Fitting a helical minibinder to a phage protein

This site on a phage protein asks a binder to handle several kinds of chemistry at once. Charged side chains sit among prolines, threonines and exposed loop backbone, so covering the nonpolar patches also means finding partners for the polar groups beside them. The structures and binding effects here are all computed predictions, and they may be mistaken.

Target sequence: MSNQPTFALKPVVVTVGDTDFTFTPTVTDANNYSNEVMPSSKVVPAYHYLTRSVDPKQKDELKAYLDAVPGLTMQLFATVSEAAKGGITITLKN

Starting binder, 64 residues: SLSVEEQLEQSVDIAADLKKEYERLYAMWERAGTPRLARALGSVARKIERTMDRIDRLEEILAQ

A model of the two together, with the target as the first chain:
């Protein structure tokens, strides 16, 4: 495998119900989450991450799912954010 | 002379196109990554970030 880009996250496709949603998270999306998350405020930053990183044509449909399905925001955020890291390999050299 | 709503619609279309270009470039990178492809990915990613910031600003204006 050739060197992976160090400045971009991997695009992610996730099926929710019968719809495939495409996410293209950026470094800004990830940093915004890290800067906004608090022990008492995790859902709002996750919601922002998902709605900003999803295909803009799918944003309204995604919001409808997130607003209606309990727990989906955190579940989907965990899935998307972890999968996006899979495009970046970090290796410790000895 | 585009309205704020028309500017938002145009920016959404631009962001969607840039994200599709990023996906295509990323697939090429996974197959045979090169410094040229890495630079192209970075360039498109920065354009996406600028366009998303513009969308955020336009949405904030419309919410007022």
């Amino acid at each position: 495998m050739s060197n992976q880009p160090t400045f971009a996250l991997k695009p992610v496709v996730v099926t929710v119900g019968d719809t495939d949603f495409t996410f293209t998270p950026t470094v800004t999306d990830a940093n915004n989450y890290s800067n906004e998350v608090m022990p008492s405020s995790k859902v709002v930053p996750a919601y922002h991450y998902l709605t900003r990183s999803v295909d803009p044509k799918q944003k309204d449909e995604l919001k409808a799912y997130l607003d209606a399905v309990p727990g989906l925001t955190m579940q989907l955020f965990a899935t998307v954010s972890e999968a996006a890291k899979g495009g970046i390999t970090i290796t410790l050299k000895n | 002379s585009l309205s704020v709503e028309e500017q938002l619609e145009q920016s959404v279309d631009i962001a969607a196109d840039l994200k599709k270009e990023y996906e295509r470039l990323y697939a090429m990178w996974e197959r045979a990554g090169t410094p040229r492809l890495a630079r192209a990915l970075g360039s498109v990613a920065r354009k996406i970030e600028r366009t998303m910031d513009r969308i955020d600003r336009l949405e904030e204006i419309l919410a007022q």

The binder's first helix lies against target loops around P11 and P56. Its second helix reaches the target's T26 and T28 and offers acidic side chains to the target's R52 and K59. Each mutant is made from, and compared with, the current lead, meaning the best design so far.

A38L, in the binder's second helix, is predicted to bind more weakly. Alanine only grazes the target's F7, and leucine only grazes A8. Although binder Y26 gains a contact with target L9, the larger side chain seems to find nowhere to bury itself. The start remains the current lead.

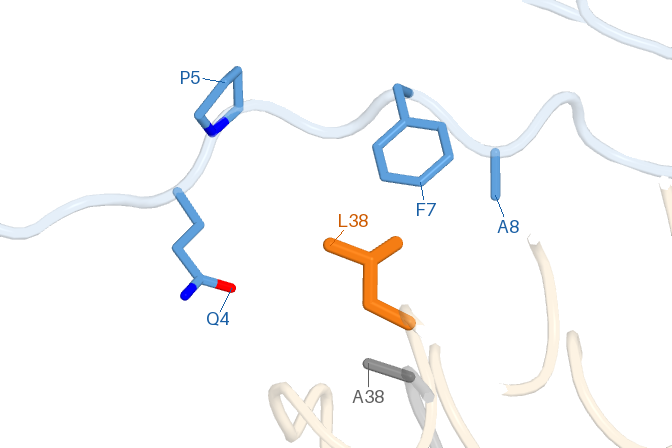
A38L beside target Q4, P5, F7 and A8, with the old side chain gray, the new one orange and target residues blue. The close-ups each come from a single predicted structure, whose polar contacts are dashed; a bond that most other predictions lack is treated as absent in the text.

With E23K/E30D/E49V, predicted affinity falls sharply. In the current lead, E23 rests against target P11, E30 forms a salt bridge with target K10, and E49 hydrogen-bonds to target T28. Valine cannot make those side-chain hydrogen bonds, and aspartate has less reach than glutamate. The mutant cannot be placed reliably, however, and no single change can be blamed.

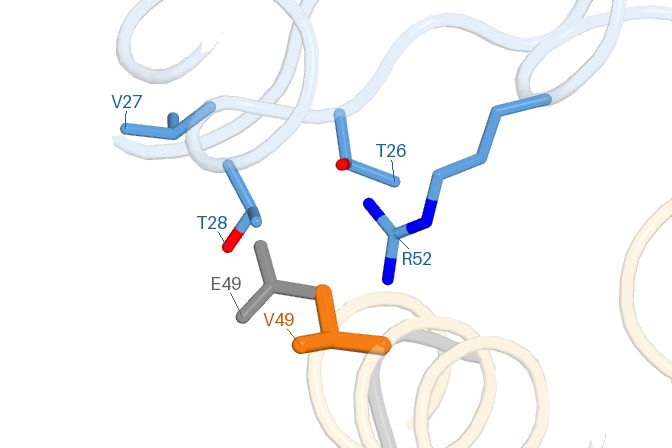
E49V overlaid on the earlier pose, near target T26, T28 and R52.

A38V/E59Q is expected to be a much weaker binder. Valine adds bulk near the target's F7, while glutamine removes the charge that pairs binder E59 with target K59. Either could matter, and the model settles on no convincing complex.

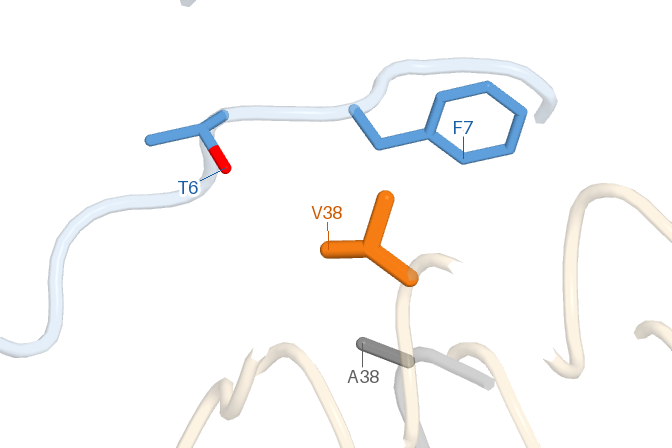
A38V beside target T6 and F7.

M52E is expected to hurt badly. This second-helix methionine lies against the target's R52. Glutamate might look like a natural partner for arginine, but no dependable binding mode emerges. Binder D53 and D56 already pair with that arginine, so another acid may crowd the charges while giving up nonpolar contact.

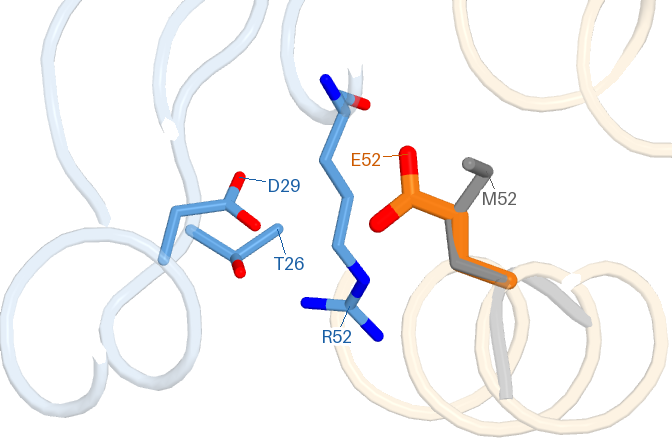
M52E overlaid on the earlier pose, near target T26, D29 and R52.

A16H is predicted to bind much more tightly. On the first helix, alanine touches the target's P56 and K57. Histidine keeps the K57 contact and reaches target D55, lying against it and forming a hydrogen bond. A ring that offers both surface and a polar partner plausibly suits this charged patch. This mutant becomes the current lead.

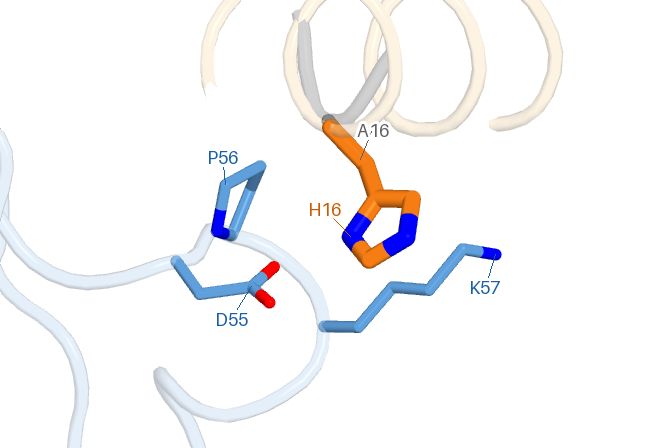
A16H with target D55, P56 and K57.

Predicted affinity drops steeply for Y22F/R46L. Binder Y22 hydrogen-bonds to the target backbone at F7 and L9, and binder R46 leans on F7. Phenylalanine lacks the hydroxyl for those bonds, which is a plausible cost, though the paired change and an uncertain structure leave the cause open.

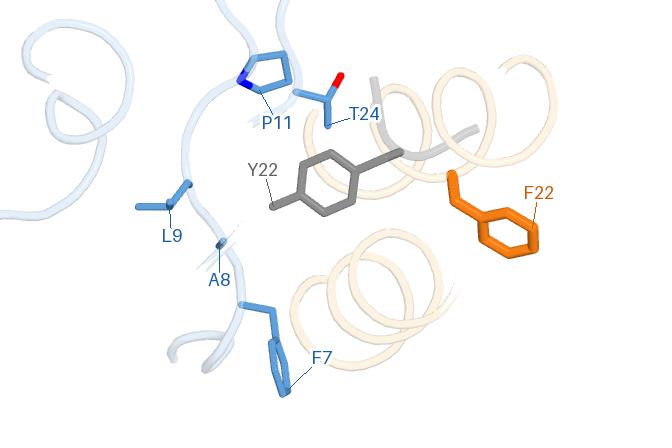
Y22F overlaid on the earlier pose, near target F7, L9, P11 and T24.

Y26E is predicted to bind far more weakly. The first-helix tyrosine covers the target's K10 and P11. Glutamate could in principle pair with the lysine, yet the mutant finds no clear placement, suggesting that the ring's broad surface matters more here than an opposite charge.

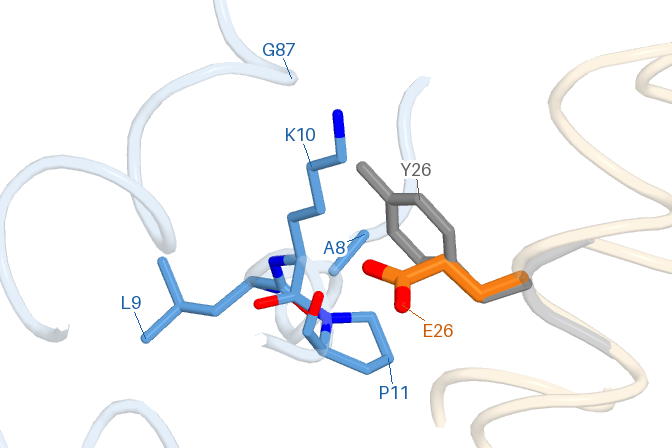
Y26E overlaid on the earlier pose, near target A8, L9, K10 and P11.

M52F lowers predicted affinity greatly. Phenylalanine still touches the target's R52, but binder K19 trades its hydrogen bonds to the backbone of target R52 and V54 for one to T24, and binder L41 leaves target P5. The rigid ring may disturb a fit that flexible methionine allows.

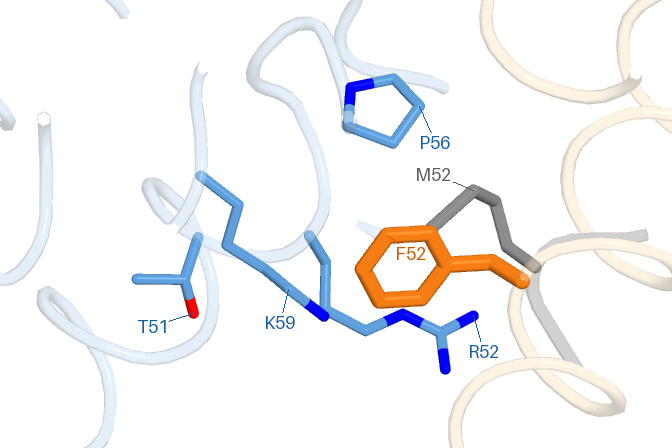
M52F among target T51, R52, P56 and K59.

A15G/A38E is expected to be a stronger binder. Position 15 skims the target's P56 before and after, while position 38 exchanges a firmer contact with target P5 for glancing ones along Q4 to F7. Elsewhere, binder V12 reaches target K57 and binder E49 gains a backbone hydrogen bond to target R52, though binder L41 loses P5. These small shifts do not clearly explain the gain. Both changes enter the current lead.

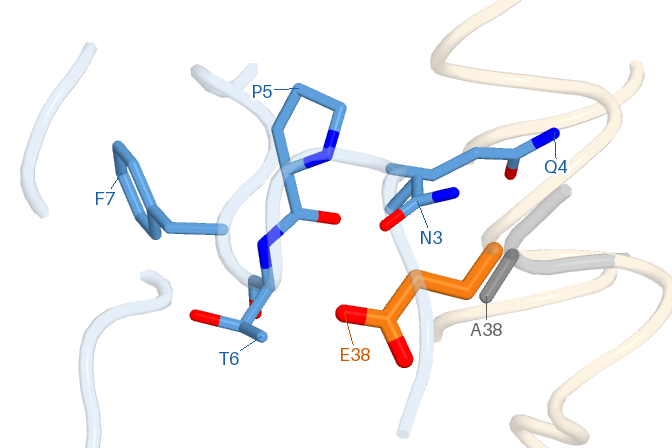
A38E alongside target N3 through F7.

For K19Q/L41V/E49L, predicted binding is much weaker. Binder K19 normally hydrogen-bonds to the backbone of target R52, S53 and V54, binder L41 touches target A8, and binder E49 bonds to target T26 and T28. Altering polar anchors on both helices together may be why no trustworthy complex results.

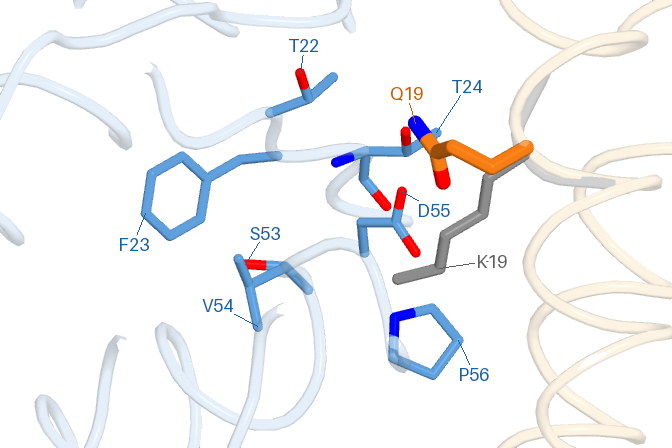
K19Q overlaid on the earlier pose, near target T24, S53, V54 and P56.

K19M leaves predicted affinity about the same. Methionine gives up lysine's hydrogen bonds but lies along the target's T24 and S53 through P56, so added packing apparently compensates. Binder D56 also gains a salt bridge to target K59, while binder E59 comes near the like-charged target D60. The current lead keeps its lysine.

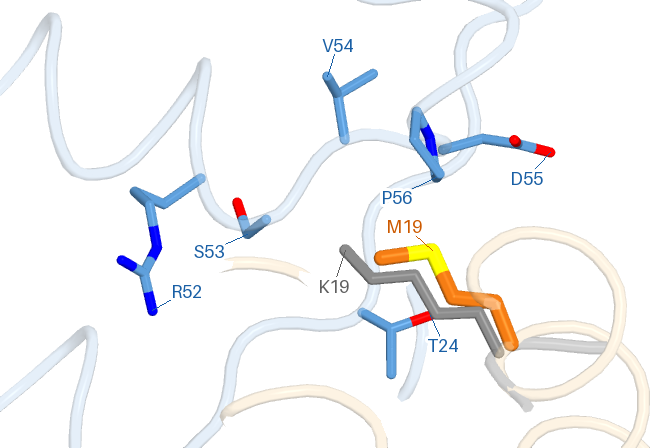
K19M with target T24 and R52 through P56.

H16Q/Y26V is expected to hurt considerably. Glutamine reproduces histidine's contacts, including the hydrogen bond to target D55. Valine, though, leaves the target's K10 and P11 for A8, and binder Y22 loses its hold on target L9 and P11. That points toward the missing ring at position 26, although neither change is tested alone.

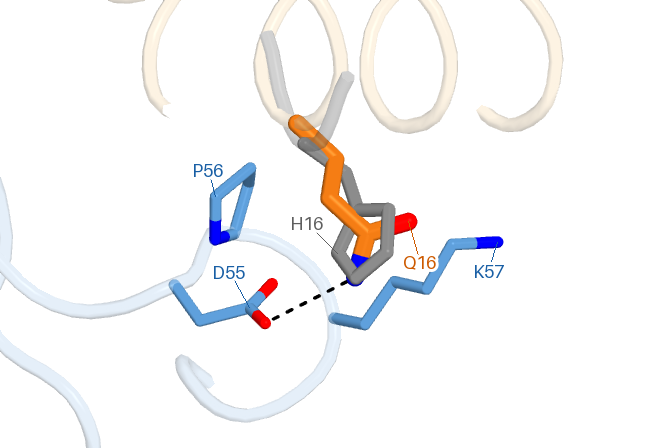
H16Q with target D55, P56 and K57.

W29A/M52S brings a large fall in predicted affinity. Binder W29 only brushes the target's G87, whereas binder M52 sits against target R52. Both replacements strip away nonpolar surface, and the resulting arrangement is uncertain. The outcome fits the earlier methionine replacements, but losing tryptophan could contribute too.

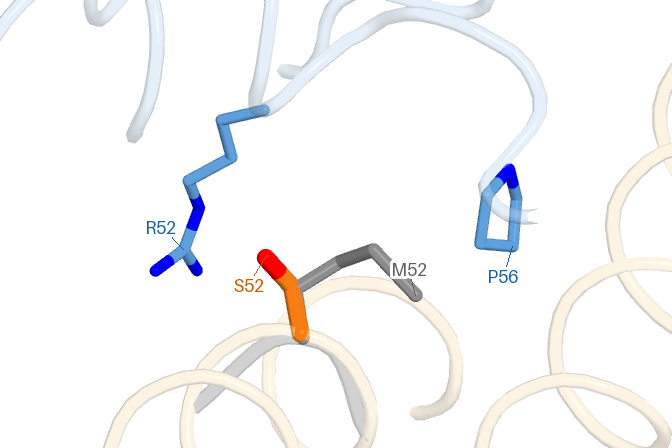
M52S overlaid on the earlier pose, near target R52 and P56.

R39E/E59L is predicted to bind much more weakly. Binder R39 has no consistent target partner, while leucine at binder position 59 cannot keep the salt bridge to target K59. Both mutants that remove this acid lack a reliable complex, which suggests that the bridge matters, though each carries another change.

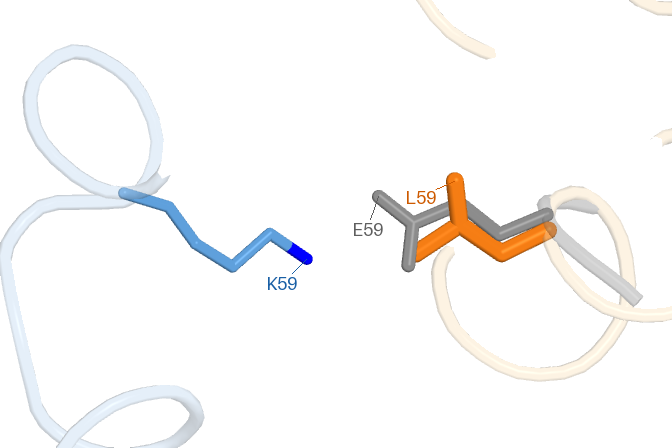
E59L overlaid on the earlier pose, near target K59.

With K19L, predicted affinity plunges. Leucine loses lysine's backbone hydrogen bonds, makes no lasting target contact, and the binder shifts position. Since methionine is tolerated here, lost charge alone is an unlikely explanation. The site seems to need a long, flexible chain rather than a shorter, branched one.

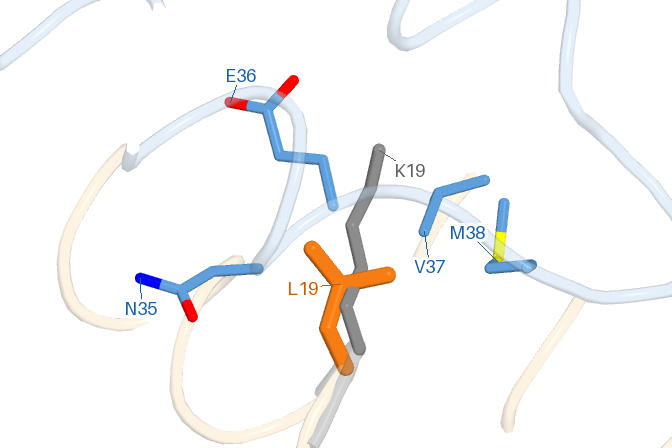
K19L with the old binder overlaid on the new pose, near target N35 through M38.

Y26F/E38N/E49D is predicted to bind more tightly. Phenylalanine keeps the ring at position 26 and extends its contacts from target K10 and P11 to A8 and L9. Binder N38 stays at the fringe, near target P5 and T6. Binder D49 loses the bond to the target's T28 backbone but still hydrogen-bonds to T26 and T28, and it adds a salt bridge to target R52 despite lying near the acidic target D29. Binder W29 and I48 also pick up target A8 and T26, respectively. The credit cannot be divided, and all three changes pass into the current lead.

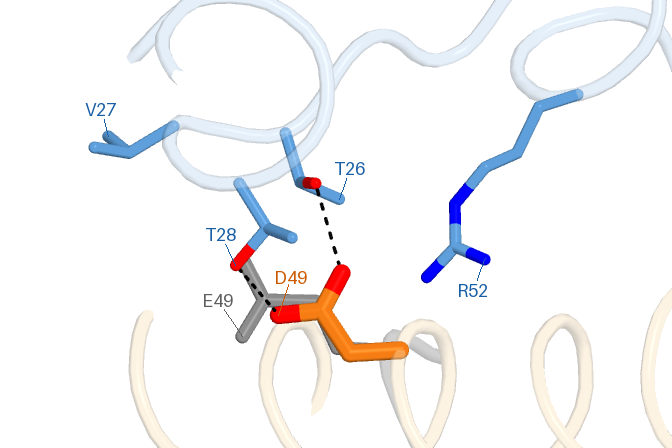
E49D with target T26, V27, T28 and R52.

Y22W/E23Y is expected to be a far weaker binder. The new rings add contacts with the target's F7 and T22, respectively, but position 22 loses its hydrogen bond to the backbone of target L9. Binder F26 also slips off target A8 and L9, and binder W29 moves from A8 to P5. The extra bulk seems to disrupt how the first helix meets this loop.

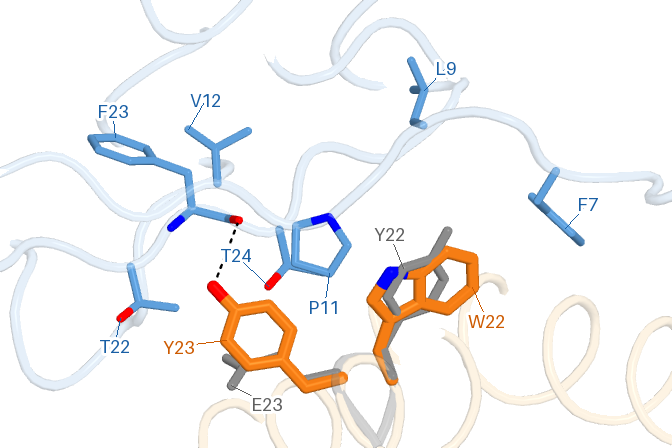
Y22W/E23Y with target F7, L9, P11, T22 and T24.

The best design overall carries A15G/A16H/Y26F/A38N/E49D. It has a confidently modelled interface and is predicted to bind much more tightly than the start.

Final sequence: SLSVEEQLEQSVDIGHDLKKEYERLFAMWERAGTPRLNRALGSVARKIDRTMDRIDRLEEILAQ

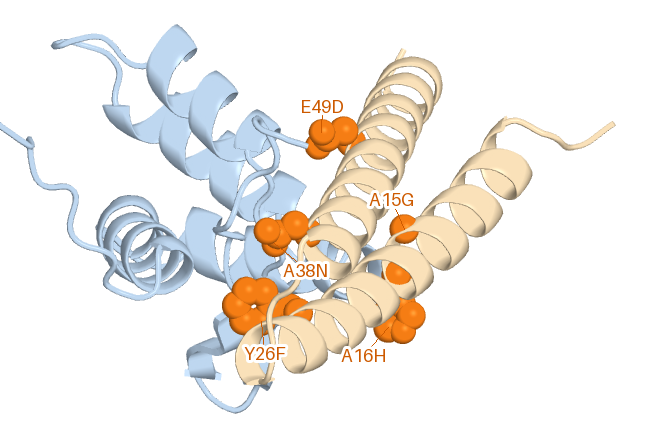
The final complex, with the target pale blue, the binder pale orange and side chains that differ from the start as orange spheres.

On the binder's first helix, the predictions favor histidine at 16 to hydrogen-bond with target D55, the one gain traced to a single change. They also favor a long, unbranched lysine or methionine at 19, tyrosine at 22 to reach the target's loop backbone, and an aromatic ring at 26 over target K10 and P11.

On the second helix, they favor methionine at 52 against target R52 and, on evidence from combined changes, acids at 49 and 59 facing the target's threonines and K59. Binder D53 and D56 also pair with target R52 but are never varied. The things to avoid are leucine at 19 or 38, glutamate at 26 or 52, phenylalanine at 52, and extra bulk at 22 and 23 together. Even beside a positive target residue, the predictions favor keeping a well-fitted nonpolar contact over trading it for an acid.